Mutating a nanobody against a Burkholderia LprI family protein

The chemical problem at this site was how to cover exposed hydrophobic side chains without stranding the charged groups beside them. The target, a Burkholderia protein of the LprI lysozyme inhibitor family, presented a helical face with leucines and tryptophans set among aspartates and arginines. All structures and binding effects here were computed, not measured.

Target sequence: MEAVRRCVLDQQLQQIDSAYRSLARKLRQRNPDAAAQLAKSQTGWAGFAGDTCDYVKTTNPQQMIPSDAWLNCWVDFSRARGRILKKWEAQLTQPN

Starting nanobody: EVQLVESGGGLVQAGGSLRLSCVASGITISNRYMAWYRQPPGNERDWVATIYDDSTNYADSVKGRFTVSRDNAKNTLYLQMNSLEPEDTATYYCWDQRLYIWGQGTLVTVSS

Co-folded model of the target and the binder:
Amino acid sequence: MEAVRRCVLDQQLQQIDSAYRSLARKLRQRNPDAAAQLAKSQTGWAGFAGDTCDYVKTTNPQQMIPSDAWLNCWVDFSRARGRILKKWEAQLTQPN
Amino acid sequence: EVQLVESGGGLVQAGGSLRLSCVASGITISNRYMAWYRQPPGNERDWVATIYDDSTNYADSVKGRFTVSRDNAKNTLYLQMNSLEPEDTATYYCWDQRLYIWGQGTLVTVSS
């Protein structure tokens, strides 16, 4: 199951990178300060997810193989991040 | 401050080999989830390879030809590229998942 979880995380991180770059490019065209804030948001997200997933790996509350616990945690954070990056891009291109 | 610096790129003939290096400063790279990406001229950035602990994974287009590894003592991530093809021409980037940082890249040109 580690190989499947690893493949999922690789795919999620690739999708996040694509979504981040697409949003950042559009922001640079409209508001360079907002693009800089997005960059800080991305590194802040990764730092938070990393600290949280390190905690999960260490405490391992569900008594999994530690690498599986870490992978699951990162997959969950990555899916959520991907969704919000796509939502922000949609909001930027569709005035509500 | 944390930095990733790639080196080892250059011009090579098809069928040749190169070894790229990514030297990290400000962090210890052992056990980290790190990756190589590449951006061909005029195209989007593509994933190449990932390493986490001792586990590695590769894009289908490079599997069997490229090997990612790290030397914890030198705090350096490597990409060994063998049997290079013109389609491997790209700027290669080192990436750290935890901090979401990129190096400046190193250019690899593969001529036929």
């Amino acid at each position: 199951m580690e190989a499947v979880r690893r493949c999922v995380l690789d795919q999620q991180l690739q999708q996040i990178d694509s979504a981040y770059r697409s949003l950042a490019r559009k922001l640079r065209q409209r508001n360079p300060d907002a693009a800089a804030q997005l960059a800080k948001s991305q590194t802040g997200w990764a730092g938070f997810a990393g600290d949280t997933c390190d905690y999960v790996k260490t405490t391992n509350p569900q008594q999994m193989i530690p690498s599986d616990a870490w992978l699951n945690c990162w997959v969950d954070f990555s899916r959520a991040r991907g969704r919000i990056l796509k939502k922000w891009e949609a909001q930027l291109t569709q005035p509500n | 401050e944390v930095q990733l610096v790639e080196s080892g790129g250059g011009l090579v003939q098809a069928g040749g080999s190169l070894r790229l290096s990514c030297v990290a400063s400000g962090i210890t790279i052992s056990n980290r989830y790190m990756a190589w990406y590449r951006q061909p001229p005029g195209n989007e950035r593509d994933w190449v390879a990932t390493i986490y602990d001792d586990s590695t994974n590769y894009a289908d287009s490079v599997k069997g030809r490229f090997t990612v590894s790290r030397d914890n003592a030198k705090n350096t991530l490597y990409l060994q590229m063998n049997s290079l093809e013109p389609e491997d021409t790209a700027t290669y980037y080192c990436w750290d998942q935890r901090l979401y940082i990129w190096g400046q890249g190193t250019l690899v040109t593969v001529s036929s």

Numbering runs sequentially along each chain, without an antibody scheme. Every mutation was in the binder, and each mutant was compared with the current lead, initially the starting nanobody.

The model suggested that Y33H lowered affinity. In CDR1, Y33 had packed against the target's L9, L13 and W70 while hydrogen bonding to its D10. The mutant gave no reliable pose, but the smaller ring may have been unable to do both jobs.

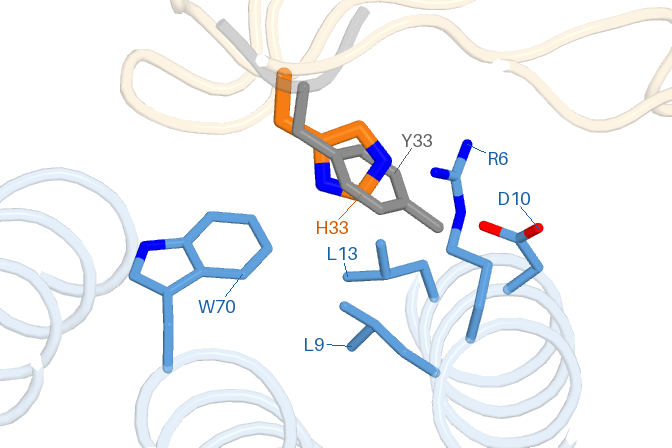
Y33H beside target R6, L9, D10, L13 and W70, with the old side chain gray, the new one orange and target residues blue. Only one of the repeated predictions is pictured each time, with dashes for its possible hydrogen bonds; the text follows the consensus of the predictions, so the two can differ.

If Y33K were made, binding would probably be severely compromised. Lysine could in principle pair with the target's D10, but it offered no flat ring for the neighboring hydrophobic residues. The model could not place this mutant with confidence.

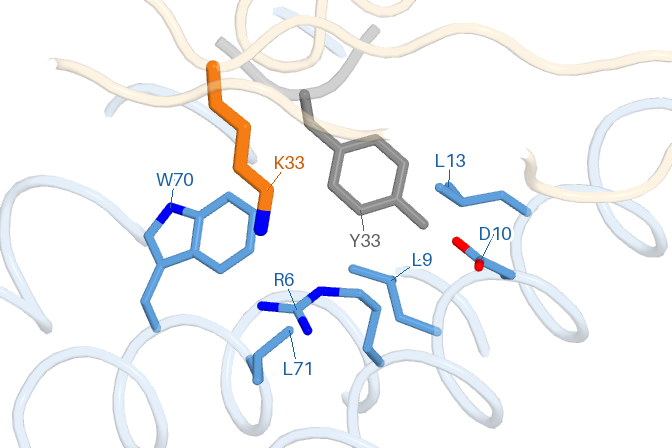
Y33K with target R6, L9, D10, L13, W70 and L71.

Following Y100W, the predicted complex was much more stable. This CDR3 tyrosine had rested on the target's Q42, whereas tryptophan reached its L13, I16, W45 and A46. Covering that largely nonpolar patch may have helped, though contacts also shifted around binder Y33, Y52 and S55. This mutant became the current lead.

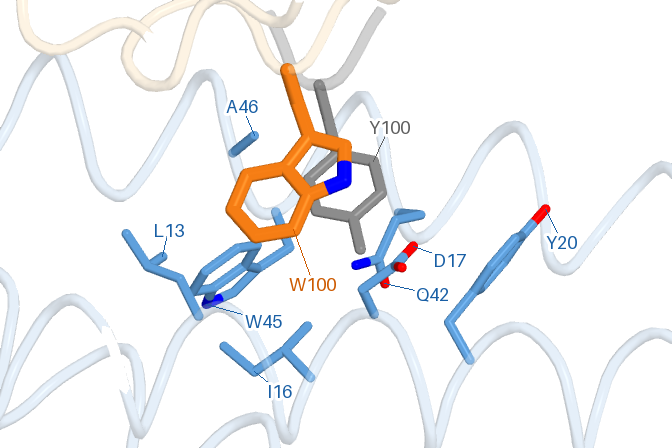
Y100W with target L13, I16, D17, Y20, Q42, W45 and A46.

Computed against that lead, W100F was strongly negative for binding. No dependable pose emerged to show what became of the contacts with target L13, I16, W45 and A46. Being aromatic and hydrophobic was apparently not sufficient here.

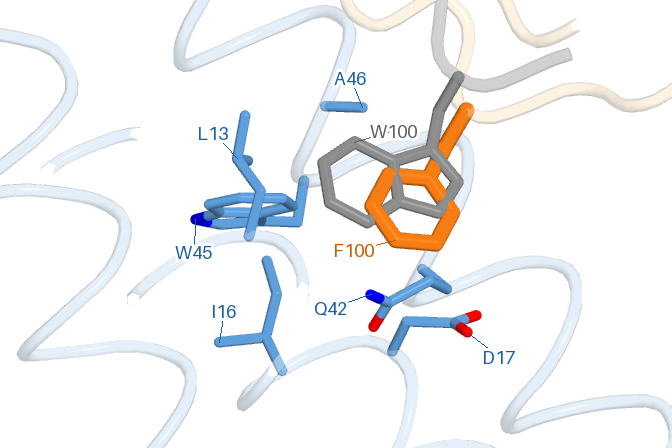
W100F with target L13, I16, D17, Q42, W45 and A46.

According to the structural model, R98L greatly decreased binding. R98, in CDR3, had lain against the target's G50 and formed salt bridges with its D51 and D54. The mutant's pose was uncertain, but leucine would have left those carboxylates without their positive partner.

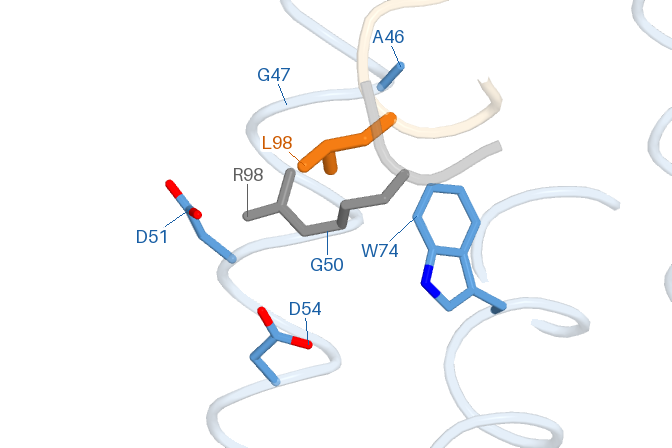
R98L with target A46, G47, G50, D51, D54 and W74.

The L99D mutant was predicted to be affinity-lowering. This CDR3 leucine had no consistent target contact, and aspartate only grazed the target's T43. Binder W100 gained packing while R45 and Y52 lost contacts, so the cause was unclear. Extra negative charge near an acidic surface was one possibility.

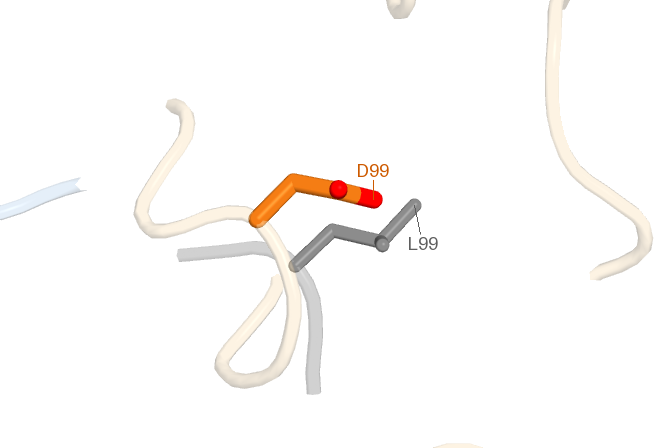
L99D, with no target residue near enough to be drawn.

The model suggested that W95L left affinity lower than before. W95, in CDR3, had covered the target's L13, and the shorter leucine made no lasting contact, presumably for lack of reach. The binder's framework also lost a salt bridge from E44 to target R25 and a backbone hydrogen bond between R45 and target R21.

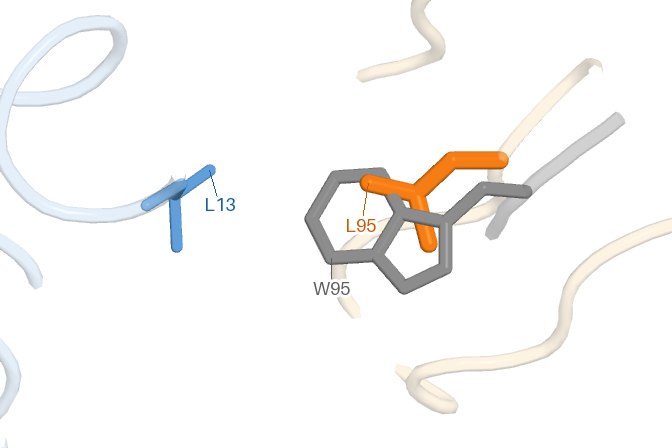
W95L with target L13.

If S55A were made, binding would probably be about the same. The CDR2 serine had hydrogen bonded to the target's R6 and packed against it, and alanine kept only the packing. The hydroxyl seemed to add little, perhaps because water could replace it. The lead kept serine.

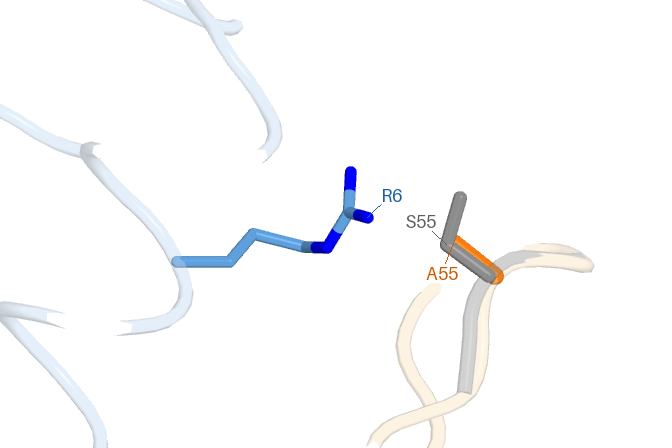
S55A with target R6.

Following Q97F, the modelled complex was far less stable. Q97, in CDR3, had sat against the target's L13, W70 and W74. A phenyl ring might have been too bulky or rigid for that space, though there was no trustworthy pose to confirm it.

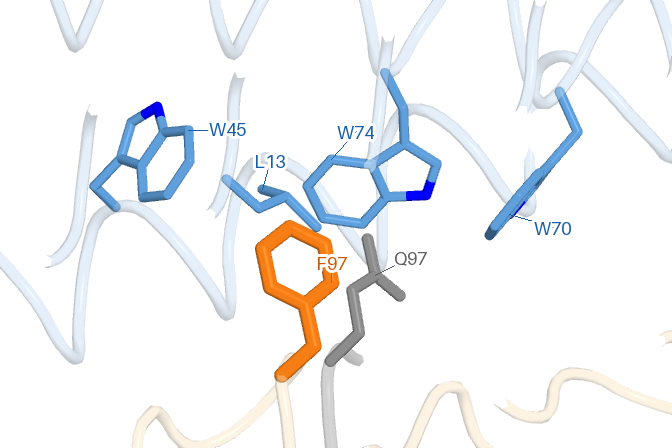
Q97F with target L13, W45, W70 and W74.

Computed against the current lead, N57F was strongly negative for binding. The CDR2 asparagine had donated a hydrogen bond to the target's D10. No convincing pose was found, but phenylalanine could not supply that bond and would probably have crowded the carboxylate.

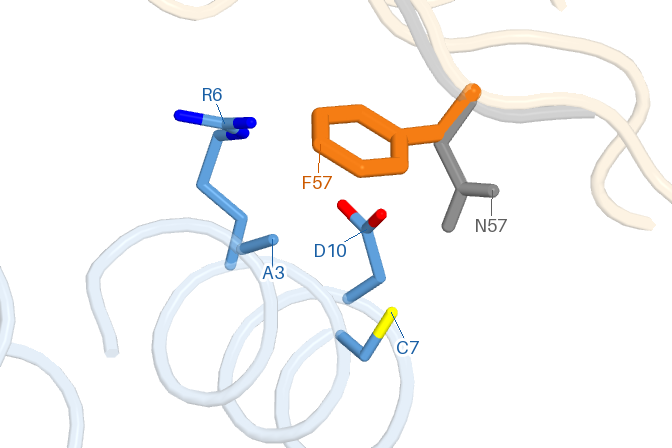
N57F laid onto the earlier design's pose, with target A3, R6, C7 and D10.

According to the structural model, R98N sharply decreased binding. This mutant also lacked a reliable pose. Asparagine is polar but short and neutral, so together with the leucine result it suggested that target D51 and D54 called for arginine's charge, its reach, or both.

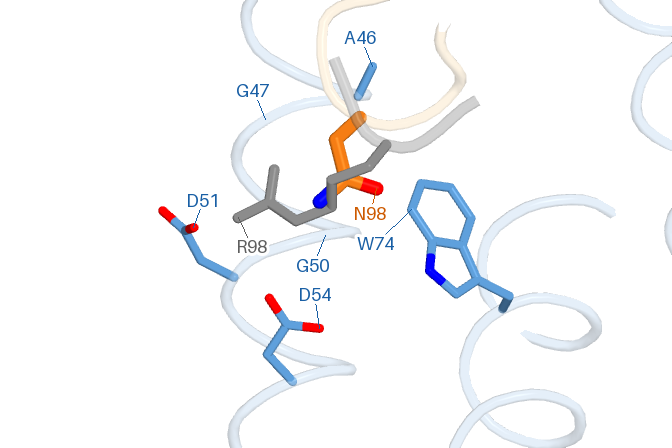
R98N with target A46, G47, G50, D51, D54 and W74.

The Q97L mutant was predicted to be strongly affinity-enhancing. Leucine kept glutamine's contacts with target L13 and W74 but gave up W70, while binder W100 picked up target D17 and Q42. Replacing a polar amide with a similarly sized hydrocarbon plausibly suited these greasy neighbors, without phenylalanine's bulk. The current lead became Y100W + Q97L.

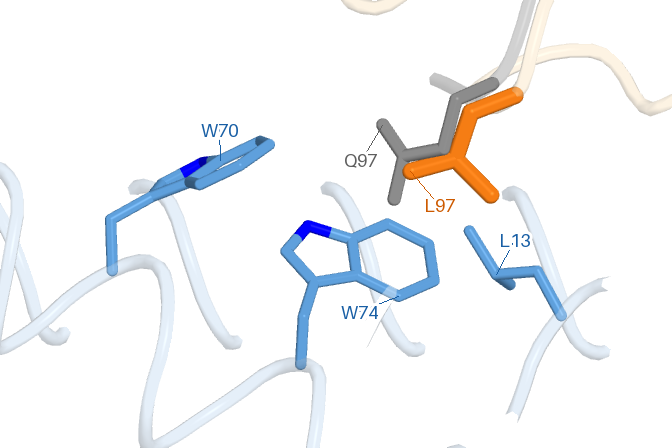
Q97L with target L13, W70 and W74.

The model suggested that Y33R left affinity far lower than before. Arginine formed a salt bridge with the target's D10 and still touched its L9 and W70, but lost L13. The ion pair apparently could not replace tyrosine's combination of broad packing and a hydrogen bond, consistent with the histidine and lysine results.

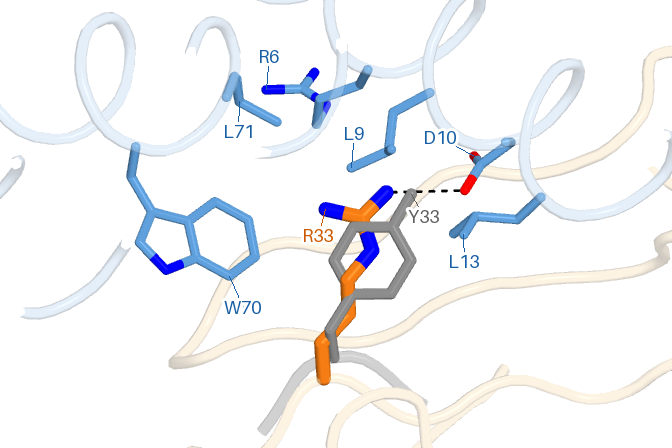
Y33R with target R6, L9, D10, L13, W70 and L71.

If L97N were made, binding would probably be badly compromised. Asparagine kept the target's W74 but lost its L13, and a new backbone hydrogen bond between binder R98 and target G47 did not compensate. A short, polar side chain seemed a poor match for this hydrophobic spot.

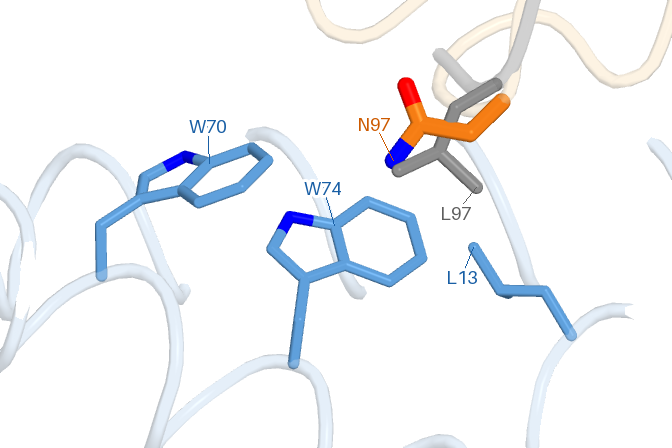
L97N with target L13, W70 and W74.

Following Y52V, the predicted complex was more stable. The CDR2 tyrosine had packed on target R6 and W70 and hydrogen bonded to target K57. Valine lost that bond, kept the packing and added the target's M1. Binder T50 and S55 gained hydrogen bonds to target R6, so the smaller residue may have let the loop settle closer, although W100 lost target L13. This mutation joined the current lead.

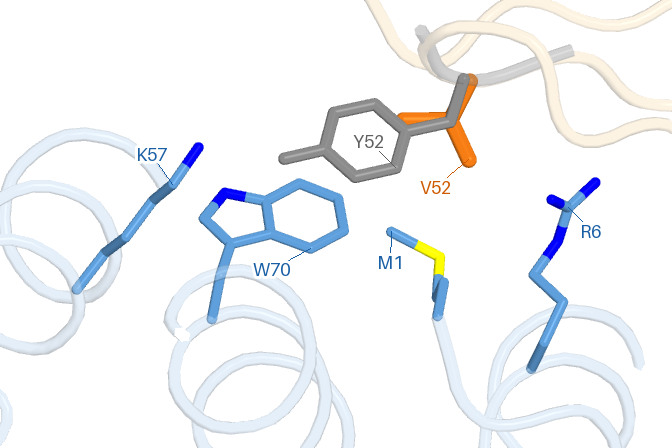
Y52V with target M1, R6, K57 and W70.

Computed against that lead, W100N was roughly flat for binding. Tryptophan had covered target I16, D17, Q42, T43, W45 and A46, whereas asparagine touched only T43, to which it hydrogen bonded. The contacts did not explain why losing so much packing cost so little, especially given W100F, although that mutant was made in an earlier background. The lead kept tryptophan.

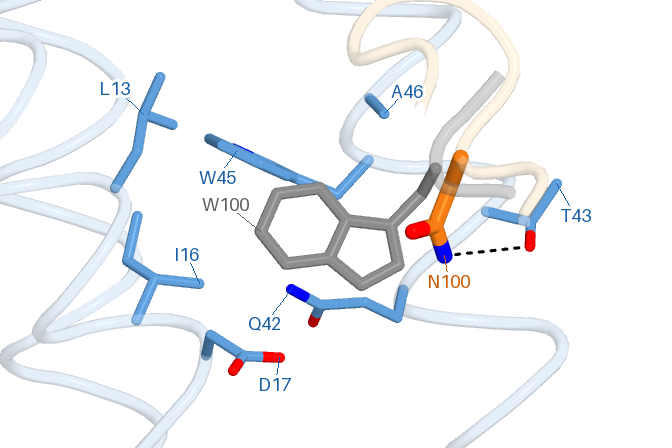
W100N with target L13, I16, D17, Q42, T43, W45 and A46.

The best design overall was Y100W + Q97L + Y52V, with a confidently modelled interface and much better predicted binding than the start.

Final sequence: EVQLVESGGGLVQAGGSLRLSCVASGITISNRYMAWYRQPPGNERDWVATIVDDSTNYADSVKGRFTVSRDNAKNTLYLQMNSLEPEDTATYYCWDLRLWIWGQGTLVTVSS

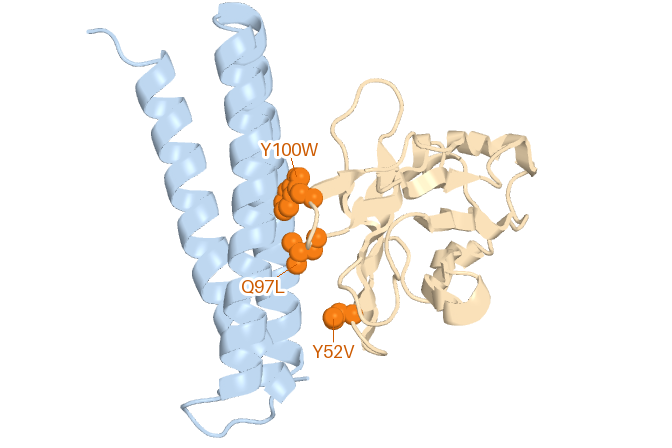
The final complex, with the target pale blue, the binder pale orange and side chains differing from the start as orange spheres.

For this target, the predictions favored a hydrophobic center around its L13, covered by binder Y33, W95 and L97. Position 33 did best with tyrosine, which also bonded to target D10, position 95 with a large ring, and position 97 with a medium aliphatic side chain. Around that center, they favored arginine at 98 for target D51 and D54, a small hydrogen bond donor at 57 for target D10, and compact valine at 52 near target R6. Position 100 preferred tryptophan to tyrosine or phenylalanine, yet accepted asparagine in the final background, and position 55 tolerated alanine. Binder E44 and R45 formed salt bridges with target R21 and R25 and with D17, respectively, but were never varied. The computed results argued against histidine or positive charge at 33, shrinking 95, an amide or phenyl ring at 97, neutralizing 98, aspartate at 99 and a bulky hydrophobe at 57.